# An antibody Fv on the helices of a histidine kinase

The surface covered by our binder was almost entirely helical and rich in arginine, with glutamates and small hydrophobic patches in between. It belonged to a histidine kinase from a Chloroflexota bacterium, and the sequence here may be just one domain of that protein.

The target: MTDTAEHRAMADTAEQLRRLKNTIMGASHRLSLLSRSPELARESDTLRQIAMELQSNVEQLERLLASVRRGR

The starting Fv: VH: QVQLVQSGAEVKKPGSSVKVSCKASGYTFEEYVISWVRQAPGQGLEWMGRIMLALDTTNYAQKFQGRVTITADKSTSTAYMELSSLRSEDTAVYYCARQNVEDDFPDGFDYWGQGTTVTVSS VL: QSVLTQPPSASGTPGQRVTISCSGSSSFIDDAFINWYQQLPGTAPKLLIYDNNKRPRGVPDRFSGSKSGTSASLAISGLQSEDEADYYCAAYDDDIRAYVFGGGIKLTVL

Predicted starting complex, target first:
């Protein structure tokens, strides 16, 4: 594999990872909105906890993306 | 029709604080993120921070850490930005802007307030 | 210095195609989601391009975005006098967990 092909493959992979990070942020956001639903009042604390855990994972992915960018 | 309407111009002395409001209408307020961006006279745009309304979480640019506080009142669909320990360099137009947080969170600011001029003079 | 760098000005004549540039390191540009904003004199910025090359509703297709290598570009075809404005590129920088703007470029239509 040439250096140019490796560079493109890494850039494409980093872009996919950034899109996944954004998708997880969106899922966390939607779970938080659902936690305020009166239909799920009994599950509210669990939904908020899951949303906050996903947000923590988003922060980890941001650090990973920064590390991947620095290694290039 | 999405609209962000900001509070009026402010004249402040150095060392004081300013709190700018941003009232949203035409959409479900807590489904979005509100960012604050400022622009000093003759200068470019500078991002200050954001609030993710669904999570009640904030991010601030390092330059403003410790001086900026972004809050919201969901019952009035209003976001606020407070900047403390004002200096002459804080003279700027302050904008609020809405960010989309859908599946492909594109980070774009799709609607902006009209801007609030803050003048810091001795 | 800014992660995203723009020249201070550009010019074109009505009907021409002009390209407005935004530079950064290849490691930043390669995986960034570049947004473009138009700011008419005395007004708030307006989102023109997002996700490198996508247009919001209401933005004419004579505005297009692209990126390659160390550069992102905004192309304006069929240049009109009302296109005279400041243009900013922007992206989220994971390293500092902040949005960053280029310095802006003043486009003059002659």
């Amino acid at each position: 594999m040439t250096d140019t092909a490796e560079h493109r493959a890494m850039a494409d992979t980093a872009e996919q990872l950034r899109r996944l990070k954004n998708t997880i942020m969106g899922a966390s956001h939607r779970l938080s909105l659902l936690s305020r639903s009166p239909e799920l009042a009994r599950e509210s604390d669990t939904l908020r906890q899951i949303a906050m855990e996903l947000q923590s994972n988003v922060e980890q992915l941001e650090r990973l993306l920064a590390s991947v960018r620095r290694g290039r | 029709q999405v609209q962000l309407v900001q509070s009026g111009a402010e004249v402040k002395k150095p060392g004081s604080s300013v709190k700018v409001s941003c009232k949203a209408s035409g959409y479900t307020f807590e489904e979005y993120v509100i960012s604050w961006v400022r622009q000093a006279p003759g200068q470019g745009l500078e991002w200050m921070g954001r609030i993710m309304l669904a999570l009640d979480t904030t991010n601030y640019a390092q330059k403003f850490q410790g001086r900026v506080t972004i809050t919201a009142d969901k019952s009035t669909s209003t976001a606020y930005m407070e900047l403390s320990s004002l200096r002459s360099e804080d003279t700027a137009v302050y904008y609020c802007a809405r960010q989309n947080v859908e599946d492909d969170f594109p980070d774009g600011f799709d609607y902006w307030g009209q801007g609030t001029t803050v003048t810091v003079s001795s | 210095q800014s992660v995203l760098t723009q020249p201070p000005s550009a010019s074109g004549t009505p009907g021409q195609r002009v390209t407005i540039s935004c530079s950064g390191s290849s490691s930043f540009i390669d995986d960034a989601f570049i947004n473009w904003y138009q700011q008419l004199p005395g007004t708030a910025p307006k989102l023109l391009i997002y996700d490198n090359n996508k247009r919001p509703r209401g933005v004419p297709d004579r505005f297009s975005g692209s990126k390659s290598g160390t550069s992102a570009s905004l192309a304006i075809s069929g240049l009109q006098s009302e296109d005279e404005a400041d243009y900013y590129c922007a992206a989220y920088d994971d390293d500092i967990r902040a949005y960053v703007f280029g310095g802006g470029i003043k486009l003059t239509v002659l």

However plausible they seem, the structures and binding effects I describe were all computed, never measured. Numbering is sequential along each chain. Binder residues carry the label heavy or light, and all others are the target's. Each mutant was made from, and compared with, the best design so far, which I call the incumbent.

## CDR-H2 and the light-chain loops

The first mutant had glycine in place of heavy Ala54 and glutamate in place of light Phe33. The alanine had rested on His29 and Leu33, with backbone hydrogen bonds to Ser32 and Arg36, while the phenylalanine had lain across Glu15, Arg18 and Arg19. Predicted binding after these substitutions was, tentatively, unchanged, so the incumbent stayed.

The glycine kept only the bond to Arg36, and the glutamate formed a salt bridge with Arg18. That charge pair may have offset the lost packing.

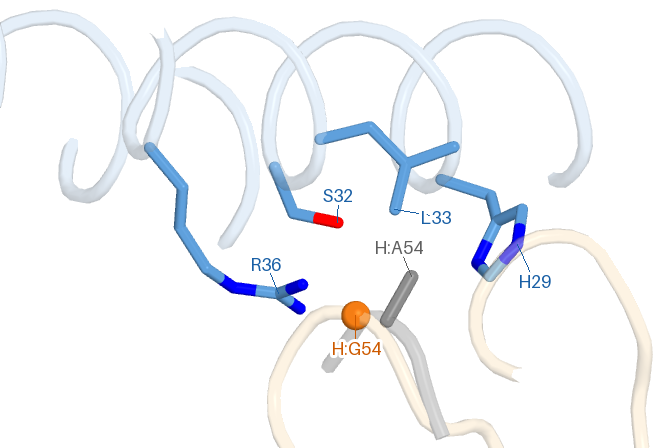
Glycine in place of heavy Ala54, near His29, Ser32, Leu33 and Arg36, with the old residue gray, the new one orange and the target's residues blue. Only one of the repeated predictions is pictured each time, with dashes for its possible hydrogen bonds; the text goes by what most predictions agree on, which may be fewer bonds.

Next came glutamine in place of light Arg97, which had formed a salt bridge with Glu62 while sitting near the positive Arg63. Engagement with the target was predicted to be preserved, and the substitution was not kept. Glutamine hydrogen-bonded to Glu62, so giving up an attraction and relieving a repulsion perhaps cancelled out.

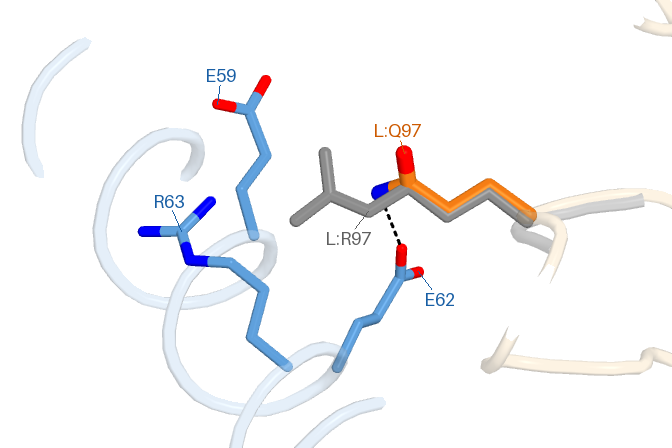
Glutamine in place of light Arg97, with target Glu59, Glu62 and Arg63.

Another mutant put methionine in place of light Phe33, over Glu15, Arg18 and Arg19, and tyrosine in place of light Asp51, a salt-bridge partner of Arg19. The computed guess was that binding was unchanged, and the incumbent remained.

Methionine covered the same residues as the ring, suggesting that a flexible hydrophobic chain could serve there. Tyrosine only grazed Arg19 and Asn22, but new packing of heavy Phe105 against Gly26 and His29 may have compensated.

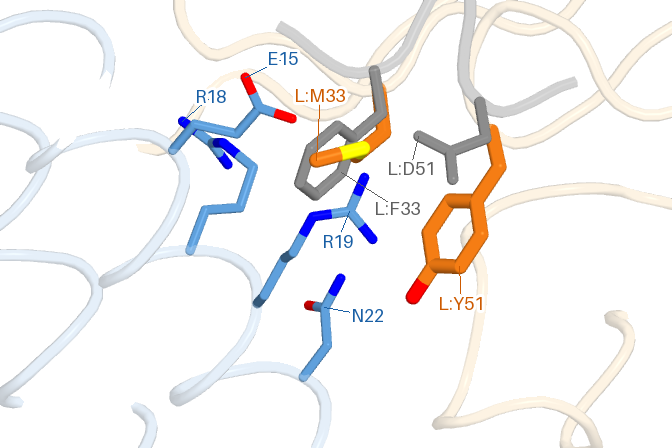
Methionine in place of light Phe33 and tyrosine in place of light Asp51, with target Glu15, Arg18, Arg19 and Asn22.

Then we had histidine in place of light Ser26, which had just brushed His7, and glycine in place of light Asp94, which had bridged Arg18 and Lys21 and touched Leu65, close to the acidic Glu62. In predicted binding, this was a long step backward from the incumbent.

The binder could no longer be placed reliably on the target. I suspected the removal of the aspartate's salt bridges, although neither substitution was tried alone.

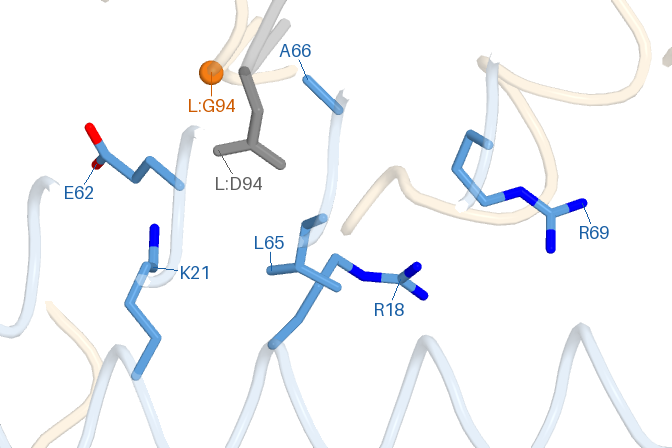
Glycine in place of light Asp94, with target residues including Arg18, Lys21, Glu62 and Leu65.

The following mutant combined asparagine in place of light Phe33 with tryptophans in place of light Asp93 and light Arg97. The old residues had, respectively, covered the patch around Arg18, skimmed Arg69 and paired with Glu62. As modelled, this binder held the target far more loosely than the incumbent did.

No trustworthy bound arrangement emerged. Crowding by the bulky rings and the loss of a hydrophobic cover were both possible causes.

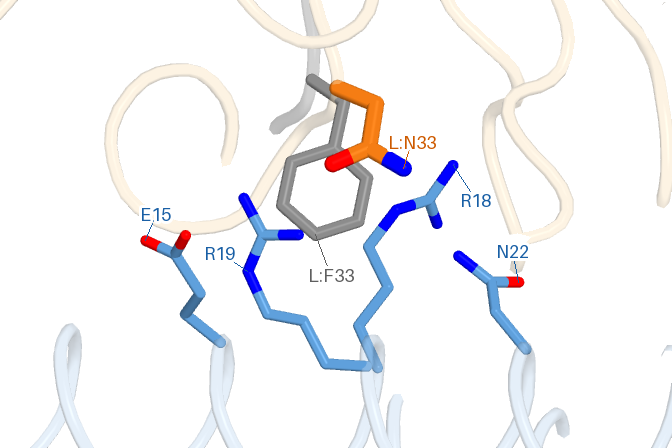
Asparagine in place of light Phe33, with target Glu15, Arg18, Arg19 and Asn22.

## The two ends of the interface

In CDR-H2 came phenylalanine in place of heavy Leu55, which had touched Ser32 and Gln55. Binding was expected to rise, and this mutant became the incumbent.

The ring kept those contacts and also reached Ser28, His29, Ala51 and Met52. Its broad face probably filled the space between the helices better, outweighing the salt bridges lost from heavy Asp56 to Arg36 and from heavy Glu102 to Arg30.

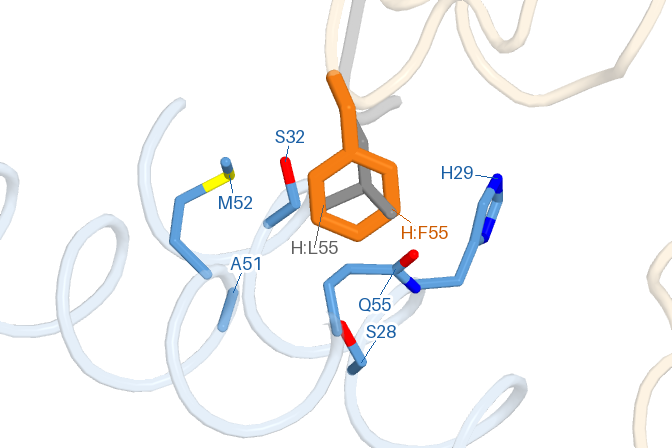
Phenylalanine in place of heavy Leu55, with target Ser28, His29, Ser32, Ala51, Met52 and Gln55.

Onto that design went proline in place of heavy Asp104, tyrosine in place of light Ser27 and glutamate in place of light Asp95. The heavy aspartate had touched Thr23, the serine had made backbone hydrogen bonds to Arg69 and Arg72, and the light aspartate had paired with Arg70. Predicted binding was, tentatively, improved, and all three were carried forward.

Tyrosine lay against His7 and Arg72, glutamate held Arg70 while reaching Ala66, and proline made no lasting contact. Salt bridges also formed from heavy Glu102 to Arg30, light Asp30 to Arg72 and light Lys67 to Glu15. These may have helped, but no single substitution could claim the credit.

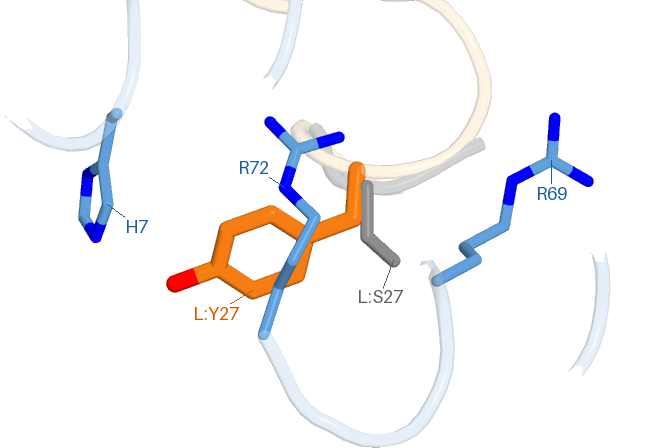
Tyrosine in place of light Ser27, with target His7, Arg69 and Arg72.

Next were lysine in place of heavy Leu53, which had a backbone hydrogen bond to Arg36, and methionine in place of light Phe28, which had leaned on Arg69. Engagement was predicted to be severely impaired.

Lysine kept the backbone bond, but methionine let go of Arg69, and light Asp30 lost Arg72. Either the missing ring or the added positive charge facing a basic surface could have been responsible.

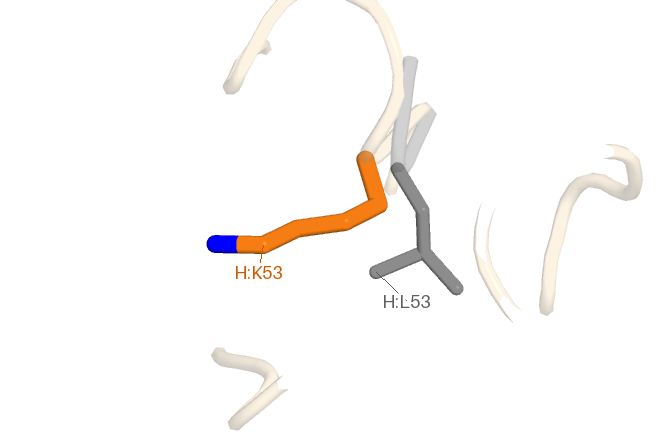
Lysine in place of heavy Leu53, with no target residue near enough to draw.

## CDR-H3 and the loops on either side

A single substitution followed, aspartate in place of heavy Asn100, which had no persistent contact with the target. The computed guess was that this left binding unchanged, so the incumbent stayed. Aspartate found no partner either, which probably explained the indifference.

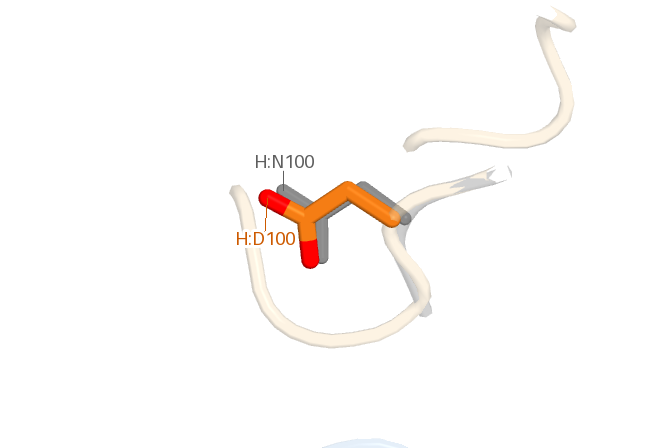
Aspartate in place of heavy Asn100, with no target residue near enough to draw.

Then came tyrosine in place of heavy Ala54, threonine in place of light Phe28 and tryptophan in place of light Asp30. The alanine had nestled against His29 and Leu33, and the phenylalanine against Arg69. The aspartate had touched Ala11, with a backbone bond to Arg8 and a salt bridge to Arg72. For modelled binding, this was a large step backward.

Tyrosine retained only His29, without the backbone bonds to Ser32 and Arg36, and may have been too big for the site. Threonine hardly reached Arg69, and tryptophan lay on His7 and Ala11 with no charge to offer Arg72. Any of these could have contributed.

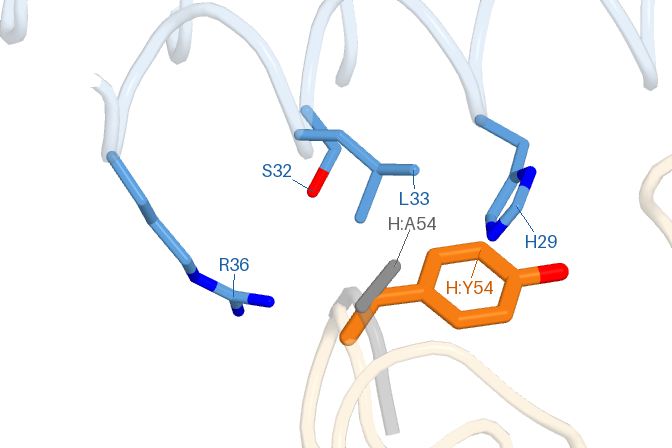
Tyrosine in place of heavy Ala54, with target His29, Ser32, Leu33 and Arg36.

Another mutant had isoleucine in place of light Asp30, the partner of Arg72, and glutamate in place of light Phe33, the cover over Glu15, Arg18 and Arg19. It was predicted to hold on much more loosely than the incumbent.

Isoleucine kept only Ala11, glutamate engaged Arg18 and Asn22, and light Phe28 slipped off Arg69. Since this glutamate had been tolerated earlier, losing the aspartate looked the likelier cause, though the backgrounds differed.

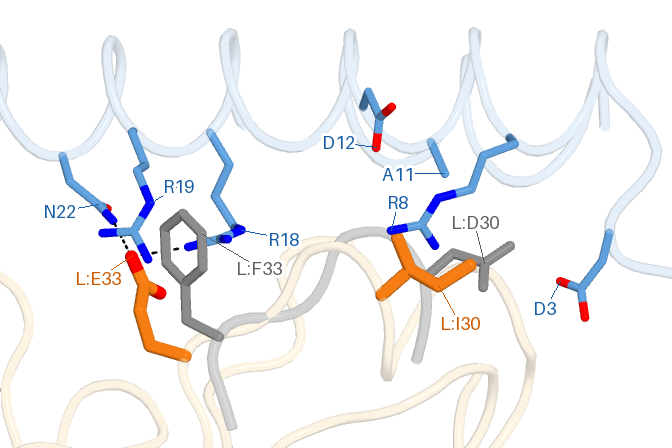
Glutamate in place of light Phe33 and isoleucine in place of light Asp30, with target residues including Arg8, Ala11, Arg18 and Asn22.

The next mutant restored leucine in place of heavy Phe55, which had spanned the helices around Ser32 and Met52, and serine in place of light Tyr27, which had touched His7 and Arg72. Binding was expected to hold, and the incumbent kept its rings.

Leucine touched only Ser32, while serine regained its backbone bonds to Arg69 and Arg72. Those bonds may have balanced the lost packing, or the rings may have mattered little once heavy Pro104 and light Glu95 were present.

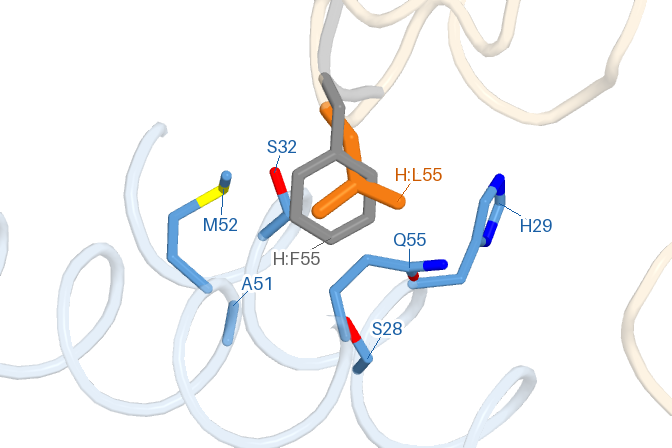
Leucine in place of heavy Phe55, with target Ser28, His29, Ser32, Ala51, Met52 and Gln55.

Then there was isoleucine in place of light Phe28, the ring against Arg69. Predicted binding after this substitution was sharply reduced.

Isoleucine scarcely met Arg69, and salt bridges disappeared from light Asp30 to Arg72, light Asp31 to Arg18 and light Lys67 to Glu15. I inferred that a flat ring against the arginine helped position the whole loop, which also fitted the mutants carrying methionine or threonine here.

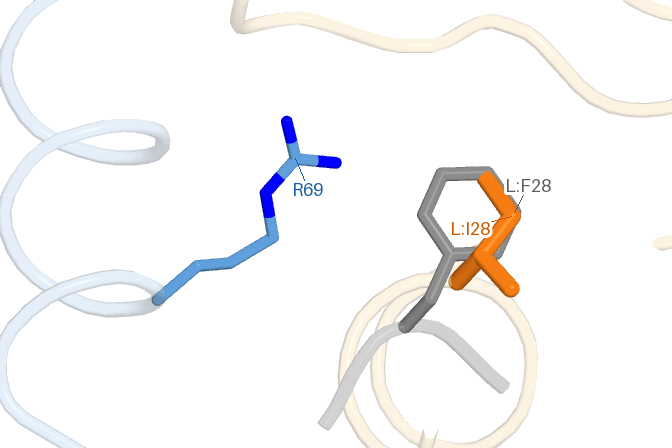
Isoleucine in place of light Phe28, with target Arg69.

## Around Arg19 and Asn22

Aspartate in place of heavy Asn100 returned, now with threonine in place of heavy Pro106. Neither old residue had been in steady touch with the target. Engagement was predicted to be enhanced, and this became the incumbent.

Neither new residue made a lasting contact, but heavy Pro104 now settled against Asn22, with backbone hydrogen bonds to Arg19 and Asn22, and light Lys54 no longer sat near the like-charged Arg19. Because the aspartate alone had done little, replacing the rigid proline probably let the loop adjust, perhaps with the aspartate's help.

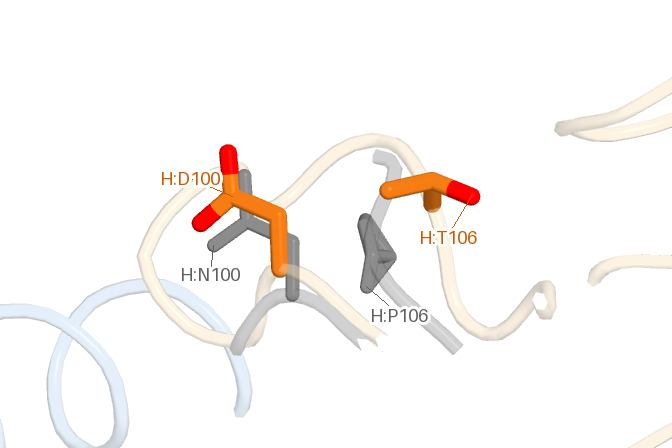
Aspartate in place of heavy Asn100 and threonine in place of heavy Pro106, with no target residue near enough to draw.

That design then received arginine in place of light Phe33, which still lay over Glu15, Arg18 and Arg19. The computed guess was that this greatly weakened binding.

There was no dependable structure of the complex to inspect. Repulsion from Arg18 and Arg19 seemed likely, since mutants with methionine or glutamate here had been able to match their incumbent.

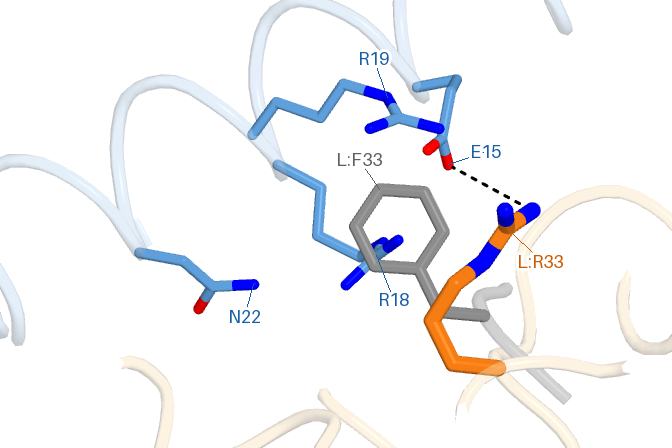
Arginine in place of light Phe33, with target Glu15, Arg18, Arg19 and Asn22.

## The whole interface

The best design carried heavy Phe55, Asp100, Pro104 and Thr106, together with light Tyr27 and Glu95. Its predicted binding was far better than that of the starting Fv, and its interface was modelled with confidence.

Its sequence: VH: QVQLVQSGAEVKKPGSSVKVSCKASGYTFEEYVISWVRQAPGQGLEWMGRIMLAFDTTNYAQKFQGRVTITADKSTSTAYMELSSLRSEDTAVYYCARQDVEDPFTDGFDYWGQGTTVTVSS VL: QSVLTQPPSASGTPGQRVTISCSGSSYFIDDAFINWYQQLPGTAPKLLIYDNNKRPRGVPDRFSGSKSGTSASLAISGLQSEDEADYYCAAYDDEIRAYVFGGGIKLTVL

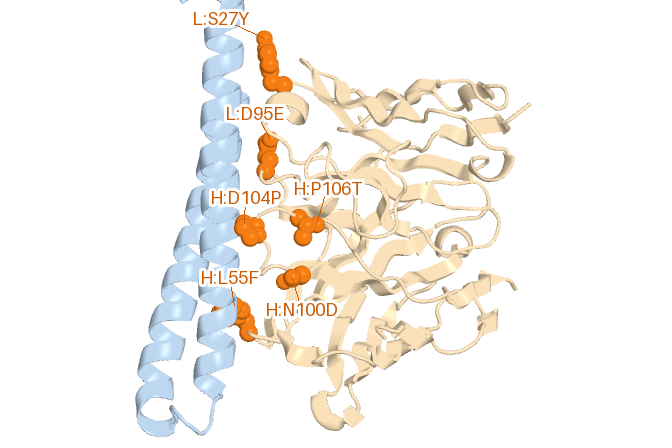
The final complex, with the target pale blue, the binder pale orange and the side chains that differ from the start as orange spheres.

So what did this target want? The predictions favored acidic light-chain loops facing its basic residues: light Asp30 at Arg72, light Asp31 among Arg18, Arg69 and Arg72, light Asp94 at Arg18 and Lys21, and light Glu95 at Arg70. They favored the aromatic ring of light Phe28 on Arg69, and a hydrophobic side chain at light position 33, where glutamate had mixed results.

On the heavy chain, they favored a small residue at position 54 and a CDR-H3 able to bring its backbone to Arg19 and Asn22. Phenylalanine at heavy position 55 helped but did not appear indispensable.

The clearest things to avoid, by these predictions, were positive charge at light position 33 and loss of the ring at light position 28. With less certainty, because those substitutions came in combinations, they also argued against bulk at heavy position 54 or light positions 93 and 97, and against removing the charge of light Asp30 or light Asp94.